# Substitutions in a nanobody against a PA2169 family protein

The target is a PA2169 family four-helix-bundle protein from a Caldilineaceae bacterium.

Target sequence: MTKSQSAPFPSTLGGETQAKDETAERTLATLIKLNNDSAGAYQMAADLLHDEEQVALCREFAAQHNRFSNELAQLQSKRGGFVPEIETMAGLVQEAWMNMHTWVSGDKEAILTECDRADELAIDYYREALNRSLPEEVKDLVQKQRKQLEAEHGRIHQVAAQAQS

Starting nanobody, numbered sequentially along the chain: QVQLQESGGGLVQAGGSLRLSCAASGSILSKSEVDWDRQAPGKQRELVATIDPLGVKIYADSVKGRFTISRDNAKNTVYLQMNSLKPEDTAVYYCNALHFRLGGPSERYWGQGTQVTVSS

Backbone model:
């Protein structure tokens, strides 16, 4: 094997179902963590914003991401896979220290723009998950959540754009 | 073209430690799912550990509690800390990275492998 050549691909001998199960486990774990982070971000936005309708919207989306996380975690647990732990508020604040500096130094426009960007990233993660070879029950749940996430993104994008005016 | 390079392998006595590194020539590892795989002679390649862009880590049962995967985004490097090594850990260790790309399909990159030999 030369230095310029990539390493051999993992063996697939007798392991196609095992490879799908391993791919599903890591995919579900990633999406659980993503939704926990998104729920935390929307809760933080709700805590920092002052407009009653914007606060209510961010609380709605935080709840939606919590539901997504719970549904994914239930499926992962059913399949015997690793479920990332939900971070406490203290742990979330420590991990988000740099983000809090950005949000505290910004106005409502910056907070809403960050939520819009976070949803775009979340959609990218869901798209990547659906590009994988996944068991049908996993694919079906991820597709259902992606559709709801796209609707959420449309709403936050509009609100963020209006805040700039 | 992005290249991955493993290092840190070698010969070590049972009970010893090694730290493997997977360095990328481009700044992709912070946006990648990075796997360490291993293949012993005559055996199928198996996943050892994985870390995703959000910091989610998953380990094979055979290494859990002994191996730790980590990422240093500033150095564009992923590490595998291997403690309490056993002769059964003898293998070629490979890293690979699935890089998530905005607006397009993800792209996978492979390393060349590094030999780890654990003597009794």

Every structure and every change in binding described here comes from computational prediction, with nothing measured at the bench.

## 1. F100Y and L102A

Both substitutions fall in the nanobody's CDR3, where F100 rests against target Y125 and E128, and L102 grazes target D124. The variant ranks far lower than the parent, the best design so far, which for now is the starting sequence. No reliable bound arrangement emerges. Either the added hydroxyl or the loss of leucine's bulk could be responsible, and the pair cannot separate them.

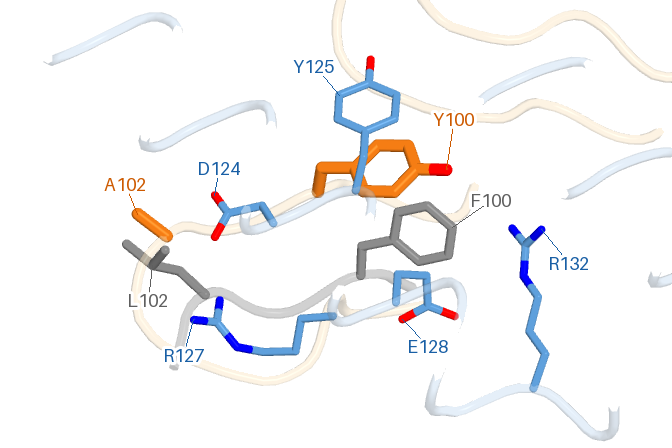
F100Y and L102A near target D124, Y125, R127, E128 and R132, with old side chains in gray, new ones in orange and target residues in blue. In every panel, a dashed line is a polar contact in that particular model; the text follows the consensus of the predictions, so the two can differ.

## 2. L98K

L98, also in CDR3, lies at the margin of the interface, just reaching target E128 and R132. Lysine here is predicted to diminish binding sharply, and the complex is left without a well-defined pose. Although lysine could in principle pair with the glutamate, it would also bring positive charge toward the arginine, which may be the larger effect.

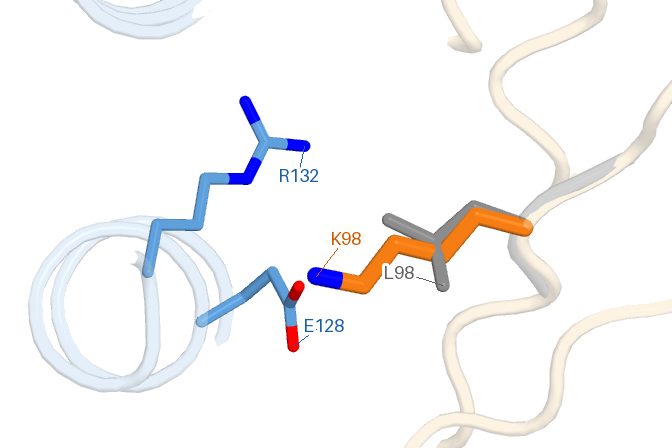
L98K beside target E128 and R132, with the variant laid onto the parent's pose.

## 3. L98N and G103W

Asparagine replaces L98, at the edge of target E128 and R132, while tryptophan replaces CDR3's G103, which brushes target R127. By the score, this variant is much inferior. Its placement on the target is too uncertain to interpret. Losing a flexible glycine could distort the loop, but losing leucine's nonpolar surface might matter as much.

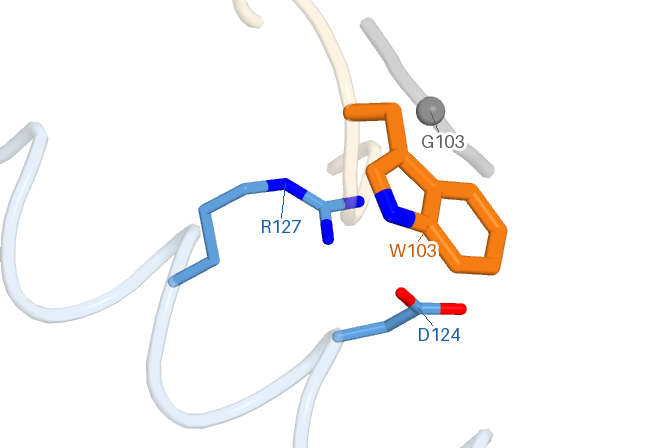
G103W near target D124 and R127, overlaid on the parent's pose.

## 4. S106L

In the parent, the hydroxyl of CDR3 residue S106 hydrogen-bonds to target E128. The leucine variant falls far down the ranking and has no dependable pose. Leucine cannot make that side-chain bond, and it probably puts a bulky, greasy group against a carboxylate that prefers a polar partner.

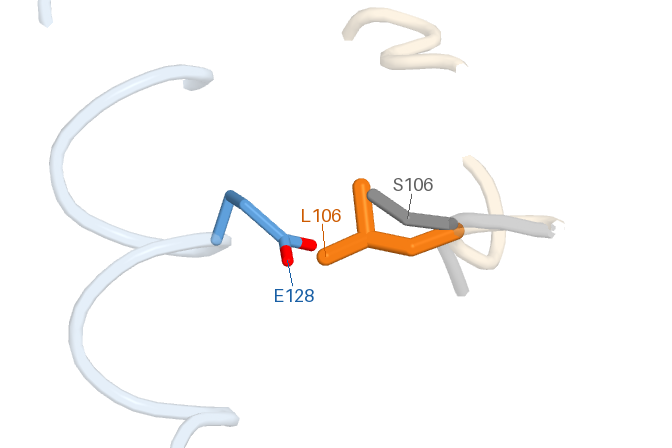
S106L beside target E128, superposed on the parent's pose.

## 5. F100Y and G103D

F100, lying on target Y125 and E128, again becomes tyrosine, this time with aspartate replacing G103 near target R127. Together they are predicted to diminish binding greatly.

Y100 keeps the ring's packing and adds a hydrogen bond to target R132, while D103 finds no lasting partner. The nanobody shifts, however, and V56 in its CDR2 loses contact with target F82 and P84. The new bond may not repay that lost hydrophobic packing, though either substitution could have caused the movement.

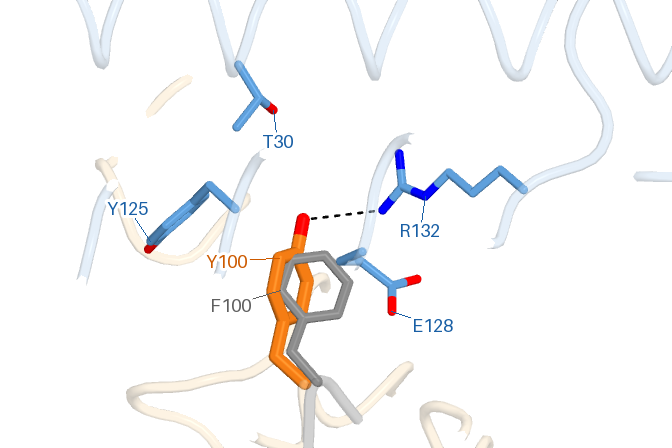
F100Y with target T30, Y125, E128 and R132.

## 6. L54Y and L98E

L54 in CDR2 nestles against K33, L34 and Y125 on the target's helices, whereas L98 only skirts target E128 and R132. With tyrosine and glutamate in their places, the design ranks far below the parent. There is no trustworthy pose to inspect. Tyrosine may be too large for the leucine's niche, glutamate may repel target E128, or both.

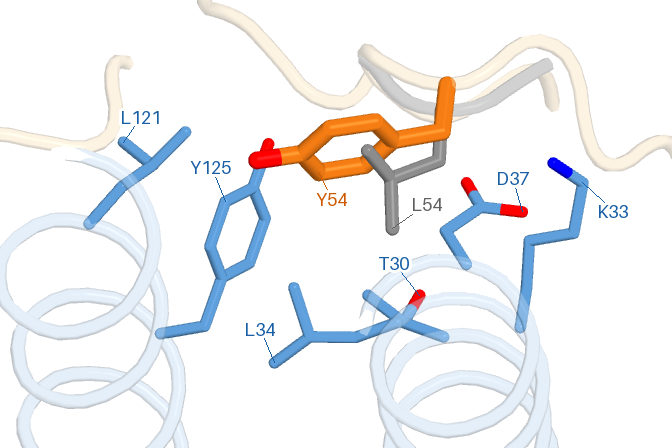
L54Y among target T30, K33, L34, D37, L121 and Y125, shown on the parent's pose.

## 7. F100K

Lysine alone now replaces the nanobody's F100 ring, which packs against target Y125 and E128. The score is essentially unchanged, and the parent is kept.

K100 still lies along E128, but it gives up Y125 and brings its charge close to target R132. The pose adjusts, and the nanobody's L102 settles onto target D124. That gain may offset the losses. A ring at position 100 thus seems dispensable when a long, flexible chain takes over part of its packing.

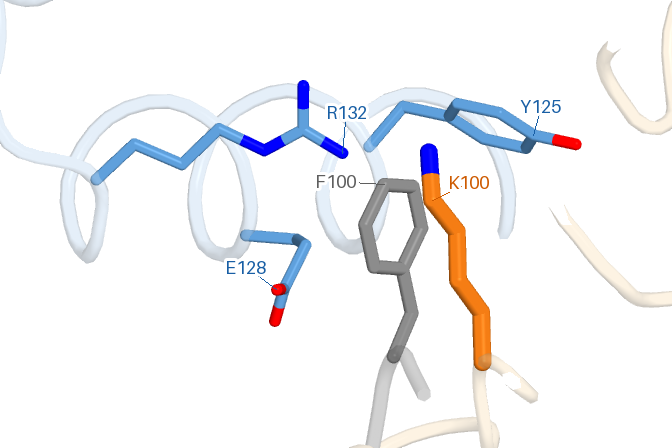
F100K with target Y125, E128 and R132.

## 8. L54N and F100L

These substitutions alter two nanobody residues that share target Y125: L54, which also meets target K33 and L34, and F100, which also meets target E128. The result is far inferior by the score, with no settled binding mode. Asparagine is a poor chemical match for the nonpolar surface around position 54, and leucine has less reach than phenylalanine, but their separate costs are unknown.

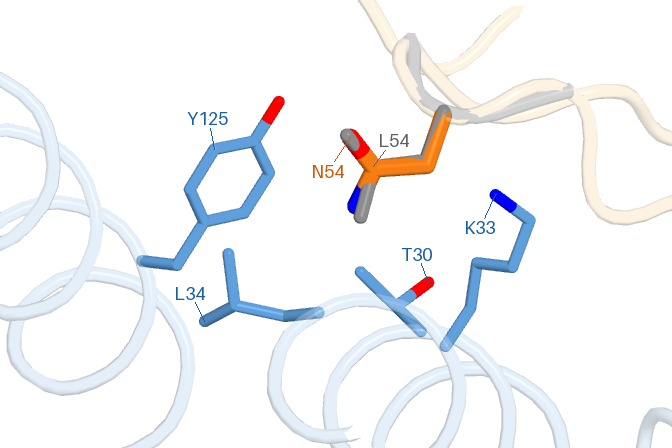
L54N near target T30, K33, L34 and Y125, with the variant placed on the parent's pose.

## 9. S106Y

Tyrosine replaces the CDR3 serine that hydrogen-bonds to target E128. A steep drop in binding is predicted, and the nanobody cannot be placed with confidence. Tyrosine has a hydroxyl too, but carries it much farther from the backbone. Taken with the leucine variant, this suggests that size and reach matter here as well as polarity.

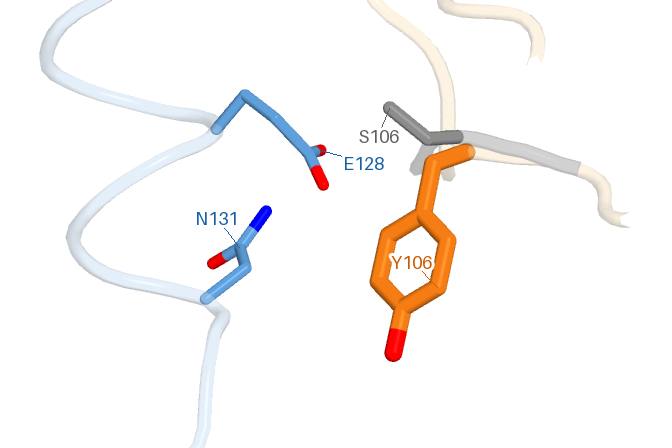
S106Y near target E128 and N131, overlaid on the parent's pose.

## 10. F100P

Proline takes the place of the nanobody's F100, the ring against target Y125 and E128. This variant ranks much lower and yields no convincing complex. Since lysine was tolerated, loss of the ring alone is an unlikely explanation. Proline is short, restricts the backbone and lacks an amide hydrogen, so it may reshape CDR3.

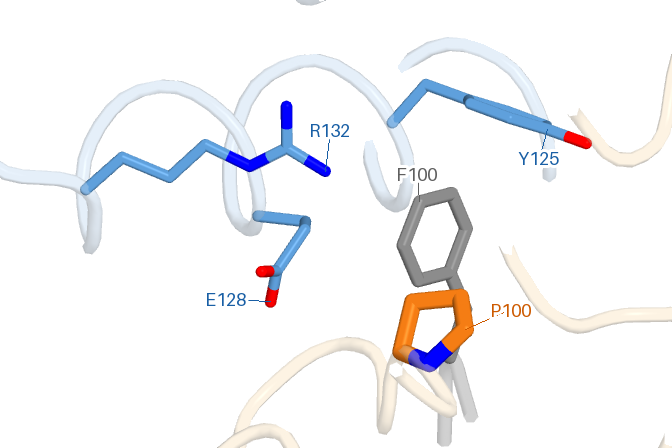
F100P with target Y125, E128 and R132, superposed on the parent's pose.

## 11. L54V

Valine shortens the CDR2 side chain that contacts target K33, L34 and Y125, while keeping it hydrophobic. The substitution is predicted to diminish binding severely, and the pose becomes uncertain. Valine branches closer to the backbone and probably cannot span the same surface. This is the only test of position 54 on its own, and it suggests that leucine's shape matters.

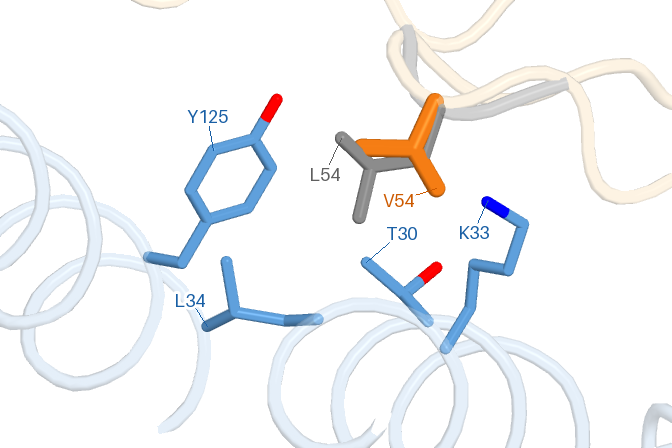
L54V among target T30, K33, L34 and Y125, shown on the parent's pose.

## 12. L102F

Phenylalanine replaces L102, the CDR3 residue in glancing contact with target D124. The variant ranks higher and becomes the new parent.

F102 lies across target D124, Y125 and E128, and as the pose adjusts, the nanobody's L54 also reaches target T30. The broad ring probably covers a stretch of helix that leucine left unused. Even acidic residues offer packing surface through the carbon portions of their side chains.

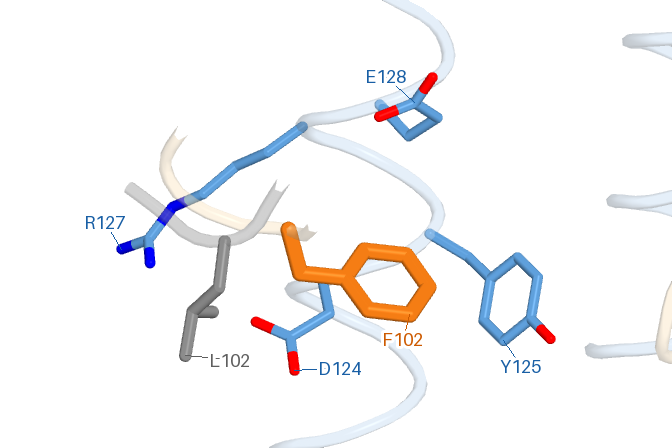
L102F with target D124, Y125, R127 and E128.

## 13. S106N

In the parent that now carries F102, asparagine replaces S106, the hydrogen-bond donor to target E128. It proves inferior by the score.

N106 preserves the bond, but the nanobody moves, pulling its F102 off target E128 and its L54 off target T30. The longer side chain may make its bond at the expense of packing elsewhere. The penalty is milder than with leucine or tyrosine, although those were tested on an earlier parent.

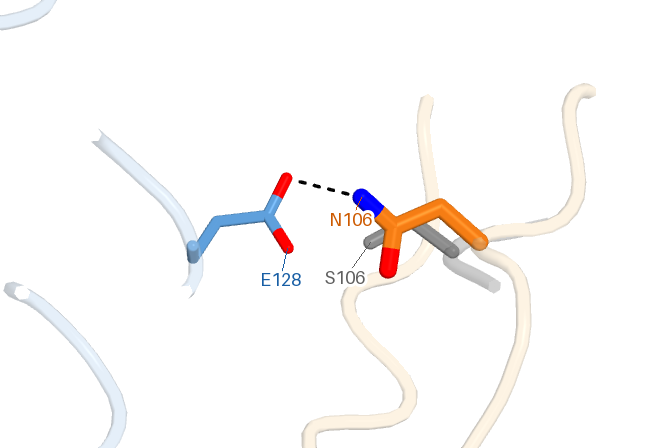
S106N beside target E128.

## 14. L98Y and E107S

In the current parent, CDR3's L98 only brushes target R132, and E107 has no persistent contact with the target. Changing them to tyrosine and serine is predicted to boost binding, and both substitutions are carried forward.

Y98 packs against target E128 and R132 and hydrogen-bonds to E128. An uncharged ring with a hydroxyl plausibly suits this oppositely charged pair better than the lysine tried earlier. S107 stays clear of the target, while the nanobody's R108 now comes near target R26, a potentially repulsive pairing. The contacts point toward tyrosine, but removing the glutamate could also affect the loop, so the gain belongs to the pair.

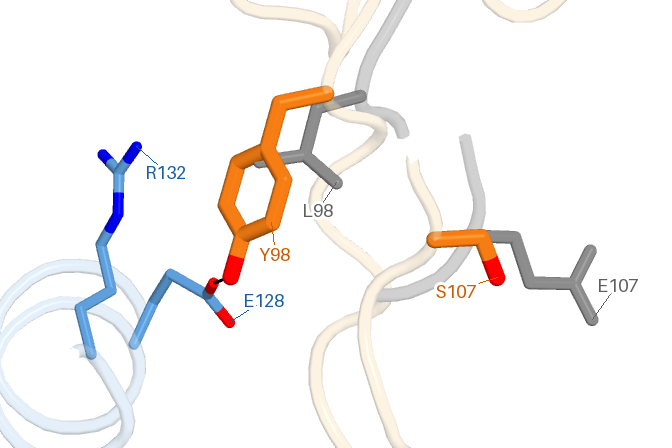
L98Y and E107S with target E128 and R132.

## 15. D52N

D52 in CDR2 both hydrogen-bonds to target T30 and packs against it. Its neutral counterpart, asparagine, ranks lower than the parent.

N52 keeps the bond but loses the packing. In the shifted pose, the nanobody's L54 leaves target K33, and its V56 leaves target F82 and P84. The aspartate may help hold CDR2 in register, perhaps aided by the positive charge of nearby target K33.

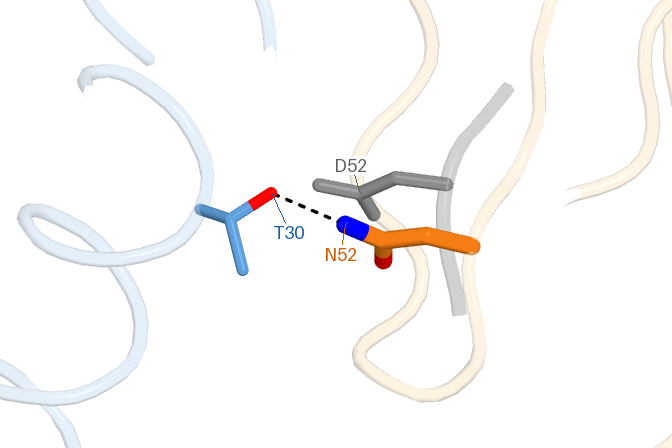
D52N beside target T30.

## 16. F100I and S106R

Both CDR3 residues engage target E128, F100 through packing that extends to target Y125, and S106 through a hydrogen bond. With isoleucine and arginine there, the variant is far inferior by the score.

I100 only skims target Y125, E128 and R132, and R106 makes no stable contact despite its charge complementing E128. As the pose moves, the nanobody's Y98 stops packing against target R132, and framework residue W110 loses target P8. Its R108 also draws away from R132, but any relief of repulsion appears insufficient. Both substitutions weaken local contacts, so neither can be singled out.

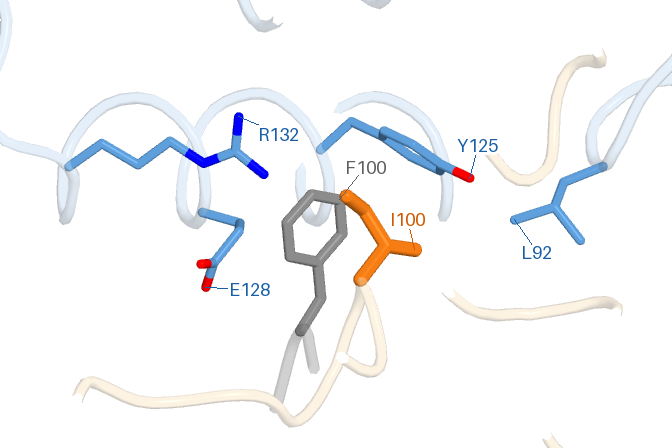
F100I with target L92, Y125, E128 and R132.

## 17. F102V

Valine replaces the nanobody's F102 ring, which spans target D124, Y125 and E128. Predicted binding diminishes, and the parent stays.

V102 reaches only D124. The pose shifts, and packing is lost between nanobody E33 and target R26, nanobody R45 and target F9, and nanobody Y98 and target R132. Together with the gain from L102F, this suggests that a broad side chain here helps seat the whole nanobody.

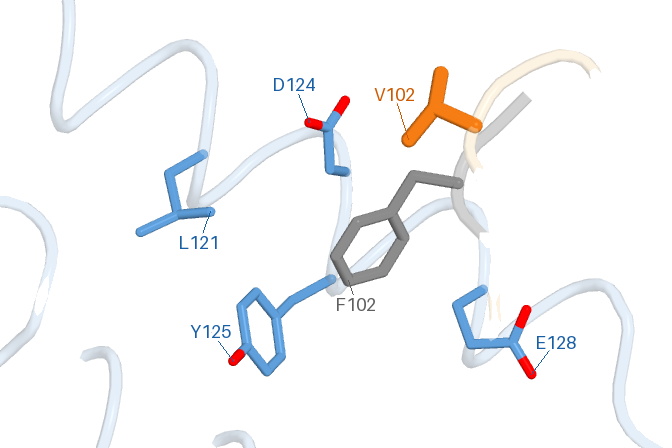
F102V with target L121, D124, Y125 and E128.

## The resulting design

The best design overall is variant 14, which carries L98Y, L102F and E107S. It ranks far higher than the starting nanobody, and its interface is predicted with confidence.

Final sequence: QVQLQESGGGLVQAGGSLRLSCAASGSILSKSEVDWDRQAPGKQRELVATIDPLGVKIYADSVKGRFTISRDNAKNTVYLQMNSLKPEDTAVYYCNAYHFRFGGPSSRYWGQGTQVTVSS

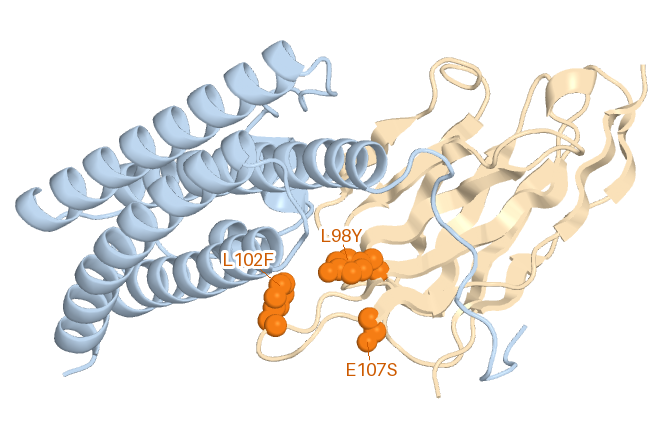
The whole final complex, with the target in pale blue, the nanobody in pale orange and side chains that differ from the start as orange spheres.

## What the target wants from a binder

The predictions favor broad, uncharged rings from CDR3 over the target's D124, Y125, E128 and R132. Phenylalanine at nanobody position 102 has the clearest support, and tyrosine at 98, introduced along with S107, adds packing and a hydrogen bond. Position 100 suits phenylalanine but tolerated lysine in the starting design. Position 106 favors a small donor to target E128, with serine ahead of everything else tried.

In CDR2, the predictions favor aspartate at 52 against target T30 and leucine at 54 against target K33, L34 and Y125. The nanobody's V56 and I58 extend the hydrophobic contact to target F82 and its neighbors.

Other modelled contacts were never tested by substitution. In CDR1, E33 forms salt bridges with target R26 and R132, and D35 with R26. Framework residues Q44, R45, Y94 and W110 meet the target loop bearing P8, F9 and L13. The nanobody's R108 remains near target R26 and R132, a possible electrostatic liability.

The predictions argue against lysine at 98, proline at 100, valine at 54 or 102, and bulky residues at 106. Changes to G103 fared poorly too, though only in combination with others. They also caution against judging a substitution by its hydrogen bond, since several variants kept or gained one yet ranked lower as packing slipped elsewhere.